Side-chain swaps in a nanobody designed against a nucleotidyltransferase domain

The target was a nucleotidyltransferase domain-containing protein from a Chloroflexaceae bacterium, possibly a single domain of it. The site comprised one face of a helix, bearing both charged and nonpolar side chains, and the adjoining loops and strand.

Target sequence: MMVQVQYNFEYILAQNKALRPPLQEQRRARRARYDEARQLARDGAALLKAQFGIERVLLVGSLLHFEQFRLNSNINLAVWGLNSRDYVRAAHALQRFGSDILFDLGMMEQADPYLQMALEIEGLEL

Starting nanobody (VHH) sequence: QVQLVESGGGLVQAGGSLRLSCAASRSDLEIALWGWYRQAPGKQRELVADIFSSGRTFYADSVKGRFTIARDNAKNTAYLQMNSLKPEDTAVYYCNAVPVDSPSGPLWGQGTQVTVSS

A model of the two together, with the target as the first chain:
Amino acid sequence: MMVQVQYNFEYILAQNKALRPPLQEQRRARRARYDEARQLARDGAALLKAQFGIERVLLVGSLLHFEQFRLNSNINLAVWGLNSRDYVRAAHALQRFGSDILFDLGMMEQADPYLQMALEIEGLEL
Amino acid sequence: QVQLVESGGGLVQAGGSLRLSCAASRSDLEIALWGWYRQAPGKQRELVADIFSSGRTFYADSVKGRFTIARDNAKNTAYLQMNSLKPEDTAVYYCNAVPVDSPSGPLWGQGTQVTVSS
Repeated sequence: MMVQVQYNFEYILAQNKALRPPLQEQRRARRARYDEARQLARDGAALLKAQFGIERVLLVGSLLHFEQFRLNSNINLAVWGLNSRDYVRAAHALQRFGSDILFDLGMMEQADPYLQMALEIEGLEL
Repeated sequence: QVQLVESGGGLVQAGGSLRLSCAASRSDLEIALWGWYRQAPGKQRELVADIFSSGRTFYADSVKGRFTIARDNAKNTAYLQMNSLKPEDTAVYYCNAVPVDSPSGPLWGQGTQVTVSS
């Protein structure tokens, strides 16, 4: 199954409809949240490696590139070596950062080989 | 080879304080996460505190308000200030580090004994 970050059409419309602030201000808000999300992704990867024995963590989805990132974007992490019985515990551990930016955690072993290849080509090793 | 060297353990009376230090043997290694763990005889190793490169911290409930974790990136060193020590804090304390670029997983120290007498 492909790990996807989907751009919700309704989200895009709501952003355009709710406010049309100066372009510079909109860009600053997205940049600030993007930088926060990228730091959280690094922290989350380190936590997974330290507490779950994970050696590889891949950042995927819209957080890879600022121009794709939106205010409601999630942090999508794909991992190798996470036992499925530990999945819920790992996902809960990531929540302790207390941010309103959500993590989506995917296990690479559950993806078919074509999806794995696509994610490895597109993703960023953390 | 990168090694973590713990220091600062020892014997202390209940109510006392100790400061543990953990230094990486290489100063050019960027650490994403420092952690302190402890293991008492017959028990599983447990996380005591960790600190991320972002400055975010976590503390086990049993040590909140008594222990403080800190890091000094210039010295590639982590510290655990342990105040109001109790006999149940007696354990071997291990430092742990996750380098930013390491595919081999976390580094572990050899451990330092902390003994709190009543």

Residues were numbered sequentially along each chain, without an antibody numbering scheme. All structures and outcomes were computed predictions, and none was measured. Each design was made by swapping binder residues in the running best, initially the starting nanobody.

The binder with S53Y/S54N was predicted to bind far less avidly than the running best. In CDR2, Ser54 had rested against target Gln39 and hydrogen-bonded to Asp43, while Ser53 grazed both. The variant could not be placed reliably, perhaps because larger side chains crowded this close approach to the helix.

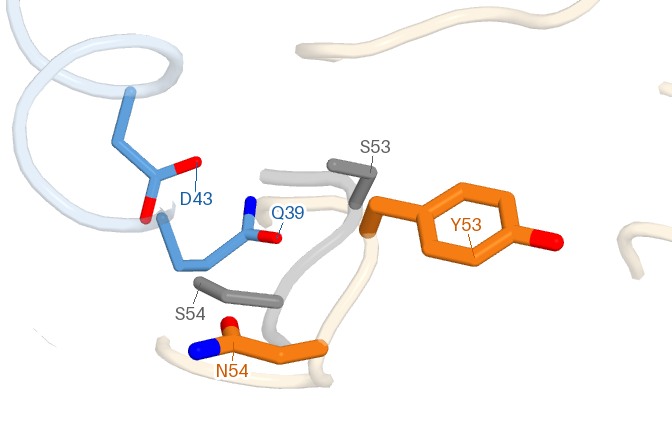
S53Y/S54N near target Gln39 and Asp43, with old side chains in gray, new ones in orange and target residues in blue. Only one of the repeated predictions is pictured each time, with dashes for its possible hydrogen bonds; the description keeps to bonds found in a majority of the models.

Against the target, the A32P/L33M/F58W form was predicted to perform worse than the running best. Leu33 and, more lightly, Ala32 of CDR1 had touched target Ala46, and Phe58 of CDR2 had lain against target Arg96. No dependable binding mode emerged, and no single swap could be blamed.

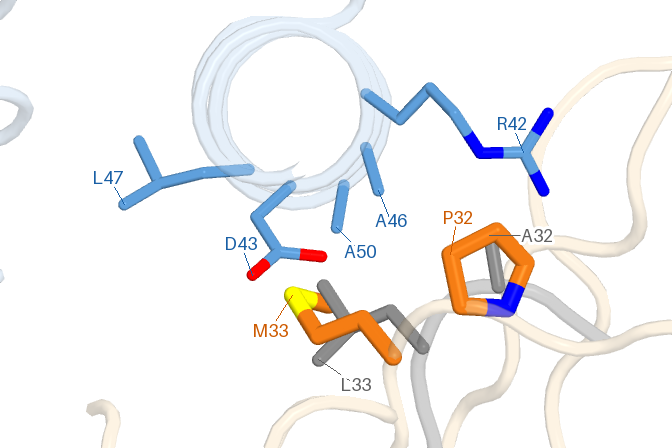
A32P/L33M near target Arg42, Asp43, Ala46, Leu47 and Ala50.

In the F52R/S53D variant, predicted recognition of the target was far poorer. Binder Phe52 had packed against target Asp43, Leu47 and Phe97. The new orientation was uncertain, but losing an aromatic ring from a largely nonpolar patch and placing an acid near target Asp43 were both plausible costs.

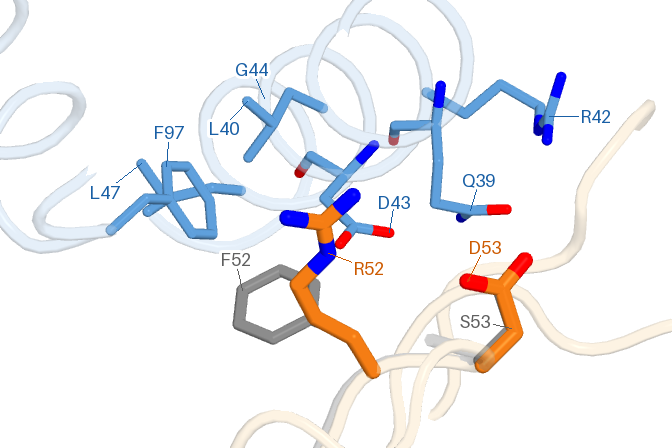
F52R/S53D, laid onto the earlier design's pose, near target Gln39, Asp43, Leu47 and Phe97.

With F52S/S102A swapped in, the nanobody ended up a far weaker predicted binder, with no well-defined position on the target. Ser102 of CDR3 had only brushed target Lys49, so removal of the Phe52 ring seemed the likelier cause, although it was not tested alone.

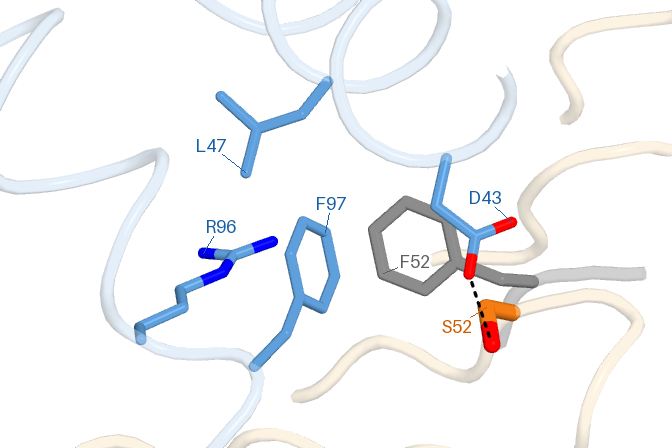
F52S near target Asp43, Leu47, Arg96 and Phe97.

For the F58L/P103L variant, the modelled interface bound worse. Leu58 kept the contact with target Arg96 and added Phe97, whereas Leu103 lost proline's faint contact with target Glu55. Binder Tyr59 gained a backbone hydrogen bond to target Arg96, and Pro106 settled against target Ala50. However, binder Asp50 lost its salt bridge to Arg96, which may have outweighed these gains.

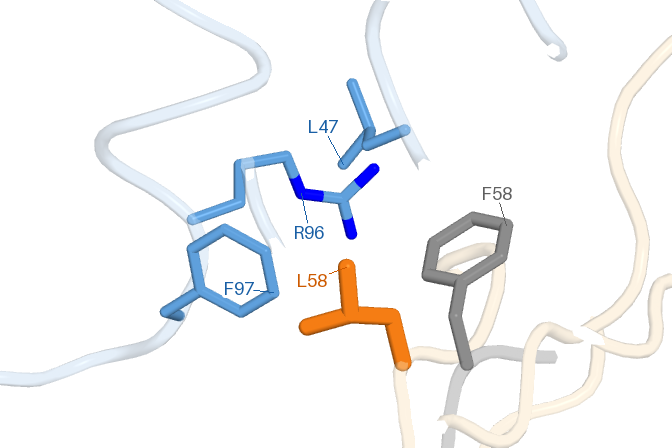
F58L near target Leu47, Arg96 and Phe97.

The binder with L33T/R56M was expected to bind far less avidly than the running best. Binder Arg56 had lain along target Leu40 and Phe97, forming a salt bridge with Asp43 and a hydrogen bond to the Phe97 backbone. Methionine could replace neither polar link, and Thr33 offered target Ala46 less nonpolar surface than leucine. Either loss might explain the lack of a reliable pose.

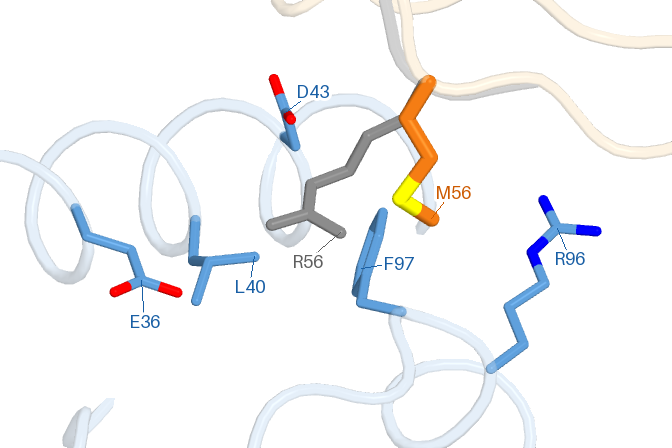
R56M, laid onto the earlier design's pose, near target Leu40, Asp43 and Phe97.

The L33F/N96G form performed far worse than the running best in the prediction. Leu33 had contacted target Ala46, and binder Asn96 had just reached target Ala50. The variant's placement was too uncertain for contacts to explain the result.

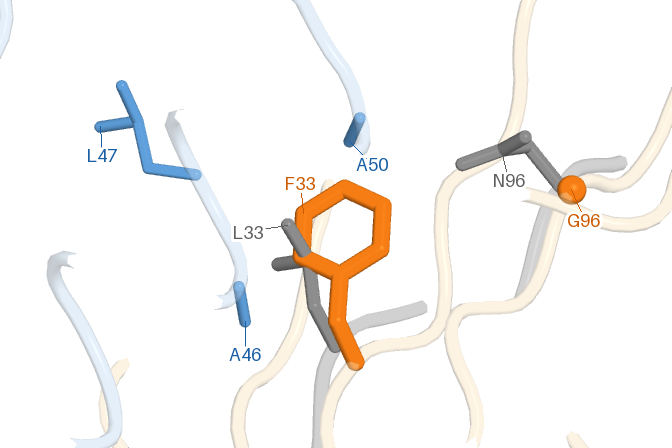
L33F/N96G near target Ala46, Leu47 and Ala50.

In the L33Y/S102T variant, computed recognition of the target was better. Where leucine had met target Ala46, Tyr33 lay against Ala50 and hydrogen-bonded to Gln51, suggesting that a ring with a polar tip suited this end of the helix. Thr102 turned a glancing contact with target Lys49 into a backbone hydrogen bond. Both swaps were carried forward.

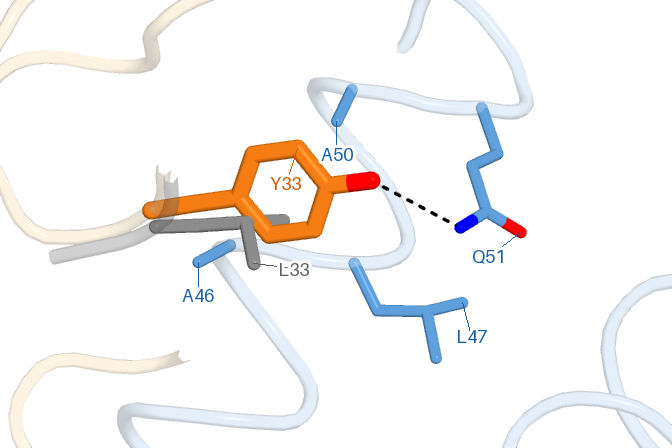
L33Y near target Ala46, Leu47, Ala50 and Gln51.

With D101Y/P103S swapped in, the nanobody was predicted to bind much like the running best. Asp101 had skimmed target Arg42, Glu125 and Leu126, while Tyr101 skimmed only Glu125. Ser103 lost proline's marginal contact with target Glu55. Neither position engaged the target much in either form, and the swaps were not retained.

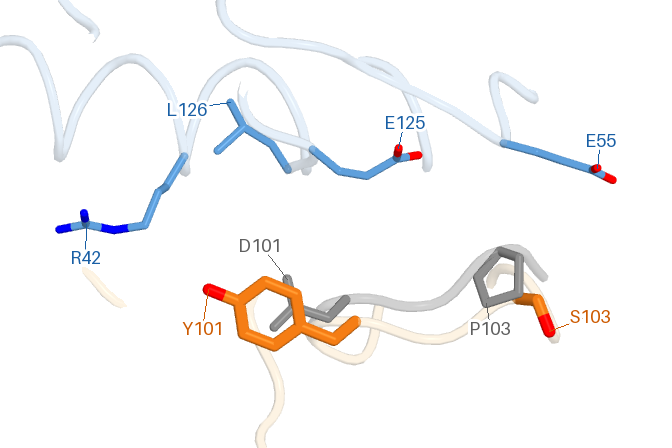
D101Y/P103S near target Arg42, Glu55, Glu125 and Leu126.

For the T102W/P106Y variant, the modelled interface bound far worse. Trp102 had no lasting target contact, and the backbone hydrogen bond to target Lys49 disappeared. Tyr106 merely grazed target Lys49 and Gly53, as proline had grazed Lys49 and Ala50. The bulky rings may have displaced the CDR3 backbone without adding useful packing.

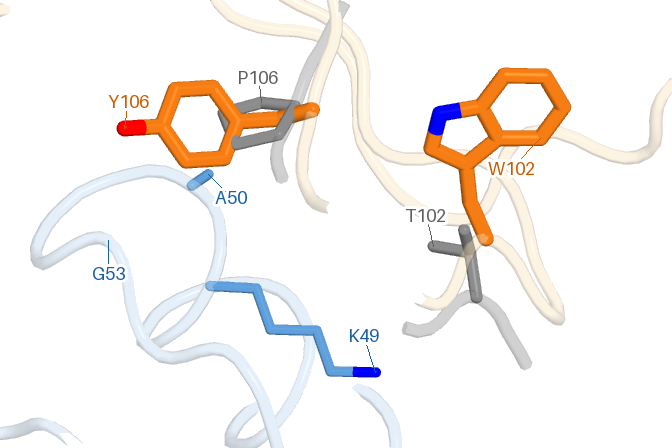
T102W/P106Y near target Lys49, Ala50 and Gly53.

The binder with P99I/V100E was predicted to bind more avidly than the running best. Neither original residue had made consistent target contact, nor did Ile99, but Glu100 formed a salt bridge with target Arg42. Elsewhere, binder Asn96 hydrogen-bonded to the target Ala50 backbone, Pro103 met target Arg56, and Ser104 paired backbone to backbone with target Glu55. Charge pairing and a reshaped loop may both have helped, and this design became the running best.

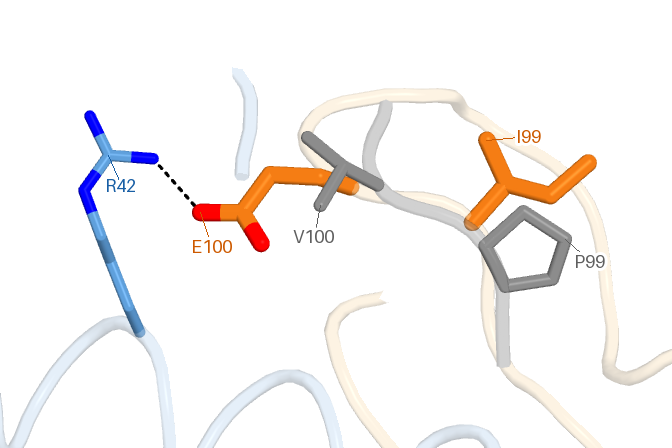
P99I/V100E with target Arg42.

Against the target, the A32G/D101Y/P103S form was predicted to perform better than the running best. Asp101, by now salt-bridged to target Arg42, gave way to a tyrosine that hydrogen-bonded to Arg42 and leaned on Leu126. Ser103 kept the contact with target Arg56 and added backbone and side-chain hydrogen bonds to Glu125. Gly32, like alanine, scarcely touched target Ala46. Binder Glu30 gained a salt bridge to target Arg42 and Ser53 gained hydrogen bonds to target Gln39 and Asp43, while binder Asn96 lost its hydrogen bond. Because D101Y/P103S had been neutral earlier, the gain probably depended on Gly32, the P99I/V100E background, or both. All three swaps were carried forward.

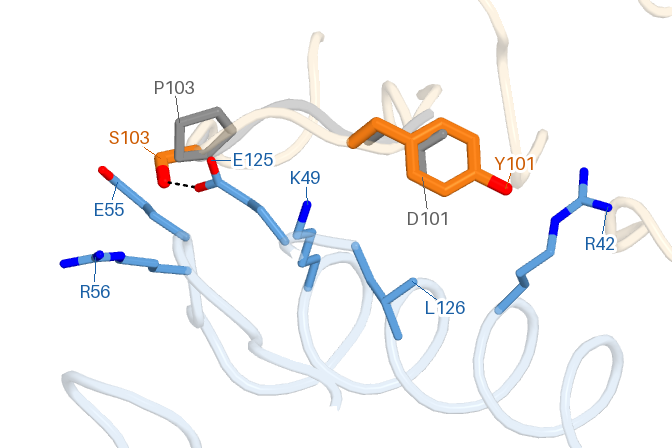
D101Y/P103S near target Arg42, Arg56, Glu125 and Leu126.

In the G32V/S104D variant, predicted recognition was far poorer. Val32 still only brushed target Ala46, whereas Asp104 lost the backbone pairing with target Glu55, possibly through repulsion between the acids. Binder Arg56 gained contact with target Leu40, but the polar links from binder Glu30 and Ser53 vanished.

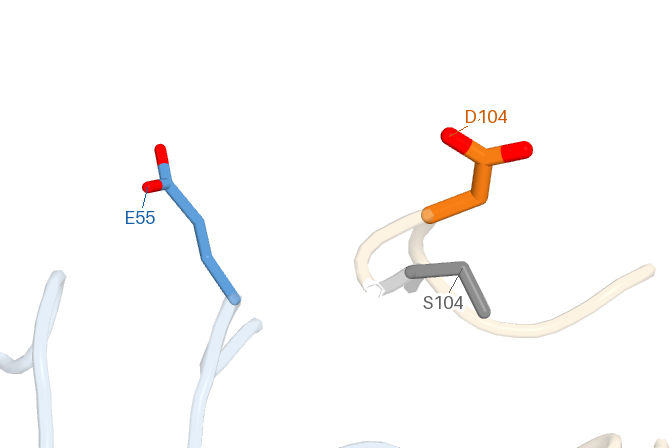
S104D with target Glu55.

With S54Y/E100Y swapped in, the nanobody ended up a far weaker predicted binder. Tyr54 stayed against target Gln39 but exchanged serine's hydrogen bonding to Asp43 for a bond to Arg42. Tyr100 lay against target Arg42 and hydrogen-bonded to Asp43, but could not keep the salt bridge. Binder Glu30 also lost its salt bridge, Phe52 its contact with target Ala46, and Ser53 its bond to target Gln39. New contacts from Tyr101 to target Arg42 and from Ser104 to target Lys49 apparently did not compensate.

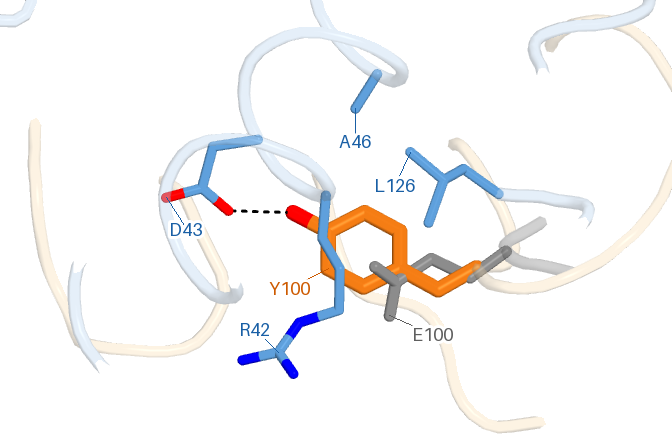
E100Y near target Arg42, Asp43, Ala46 and Leu126.

For the G32P/S103G/G105K variant, the modelled interface bound far worse. Replacing glycines that had made little contact, Pro32 pressed on target Ala46 and Lys105 formed a salt bridge with target Glu55. Binder Arg56 also reached target Leu40. Gly103, however, gave up target Arg56 and Glu125 and only grazed Glu55. Ser54 lost its backbone bond to target Asp43, Val98 its contact with target Ala46, and Tyr101 its bond to target Arg42. These scattered losses probably outweighed the gains.

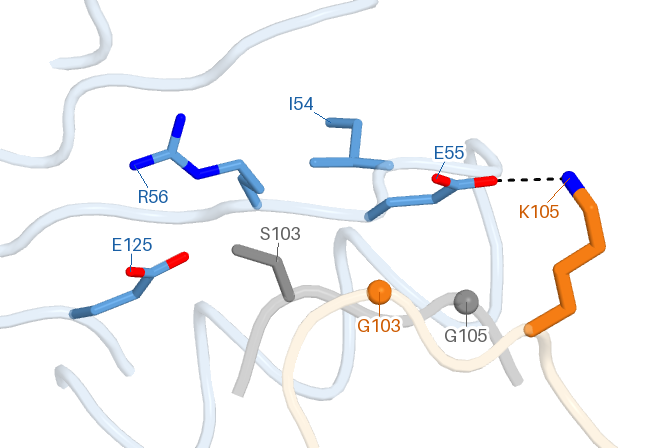
S103G/G105K near target Ile54, Glu55, Arg56 and Glu125.

The best design overall carried A32G/L33Y/P99I/V100E/D101Y/S102T/P103S. It was predicted to bind far better than the starting nanobody, through a confidently modelled interface.

Its sequence: QVQLVESGGGLVQAGGSLRLSCAASRSDLEIGYWGWYRQAPGKQRELVADIFSSGRTFYADSVKGRFTIARDNAKNTAYLQMNSLKPEDTAVYYCNAVIEYTSSGPLWGQGTQVTVSS

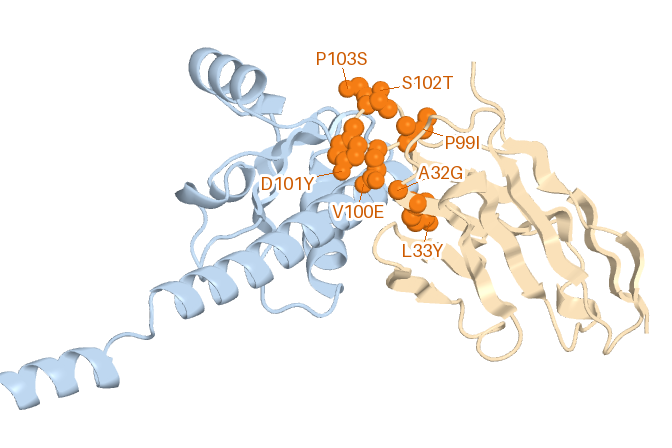
The final complex, with the target in pale blue, the binder in pale orange and side chains that differ from the start as orange spheres.

Along the target helix, the predictions favored an aromatic Phe52 against target Leu47 and Phe97, with Phe58 also on Phe97. They favored small hydroxyl side chains at binder positions 53 and 54 for target Gln39 and Asp43, and a positive binder Arg56 for Asp43. Binder Tyr33, Val98 and Pro106 covered target Ala50, and binder Asp50 ultimately supplied the hydrogen bond to target Gln51. Target Arg42 was best met by acids at binder positions 30 and 100, together with Tyr101. Further along CDR3, small polar residues at 102 to 104 allowed hydrogen bonds, largely from the backbone, to target Lys49, Glu125 and Glu55.

The predictions disfavored designs that removed binder Phe52 or Arg56, put large rings at 53, 54, 102 or 106, enlarged Gly32, replaced Glu100 or Ser103, or placed an acid at 104. Because swaps always came in groups, these preferences remained inferences, but new contacts repeatedly failed to make up for a disrupted polar network.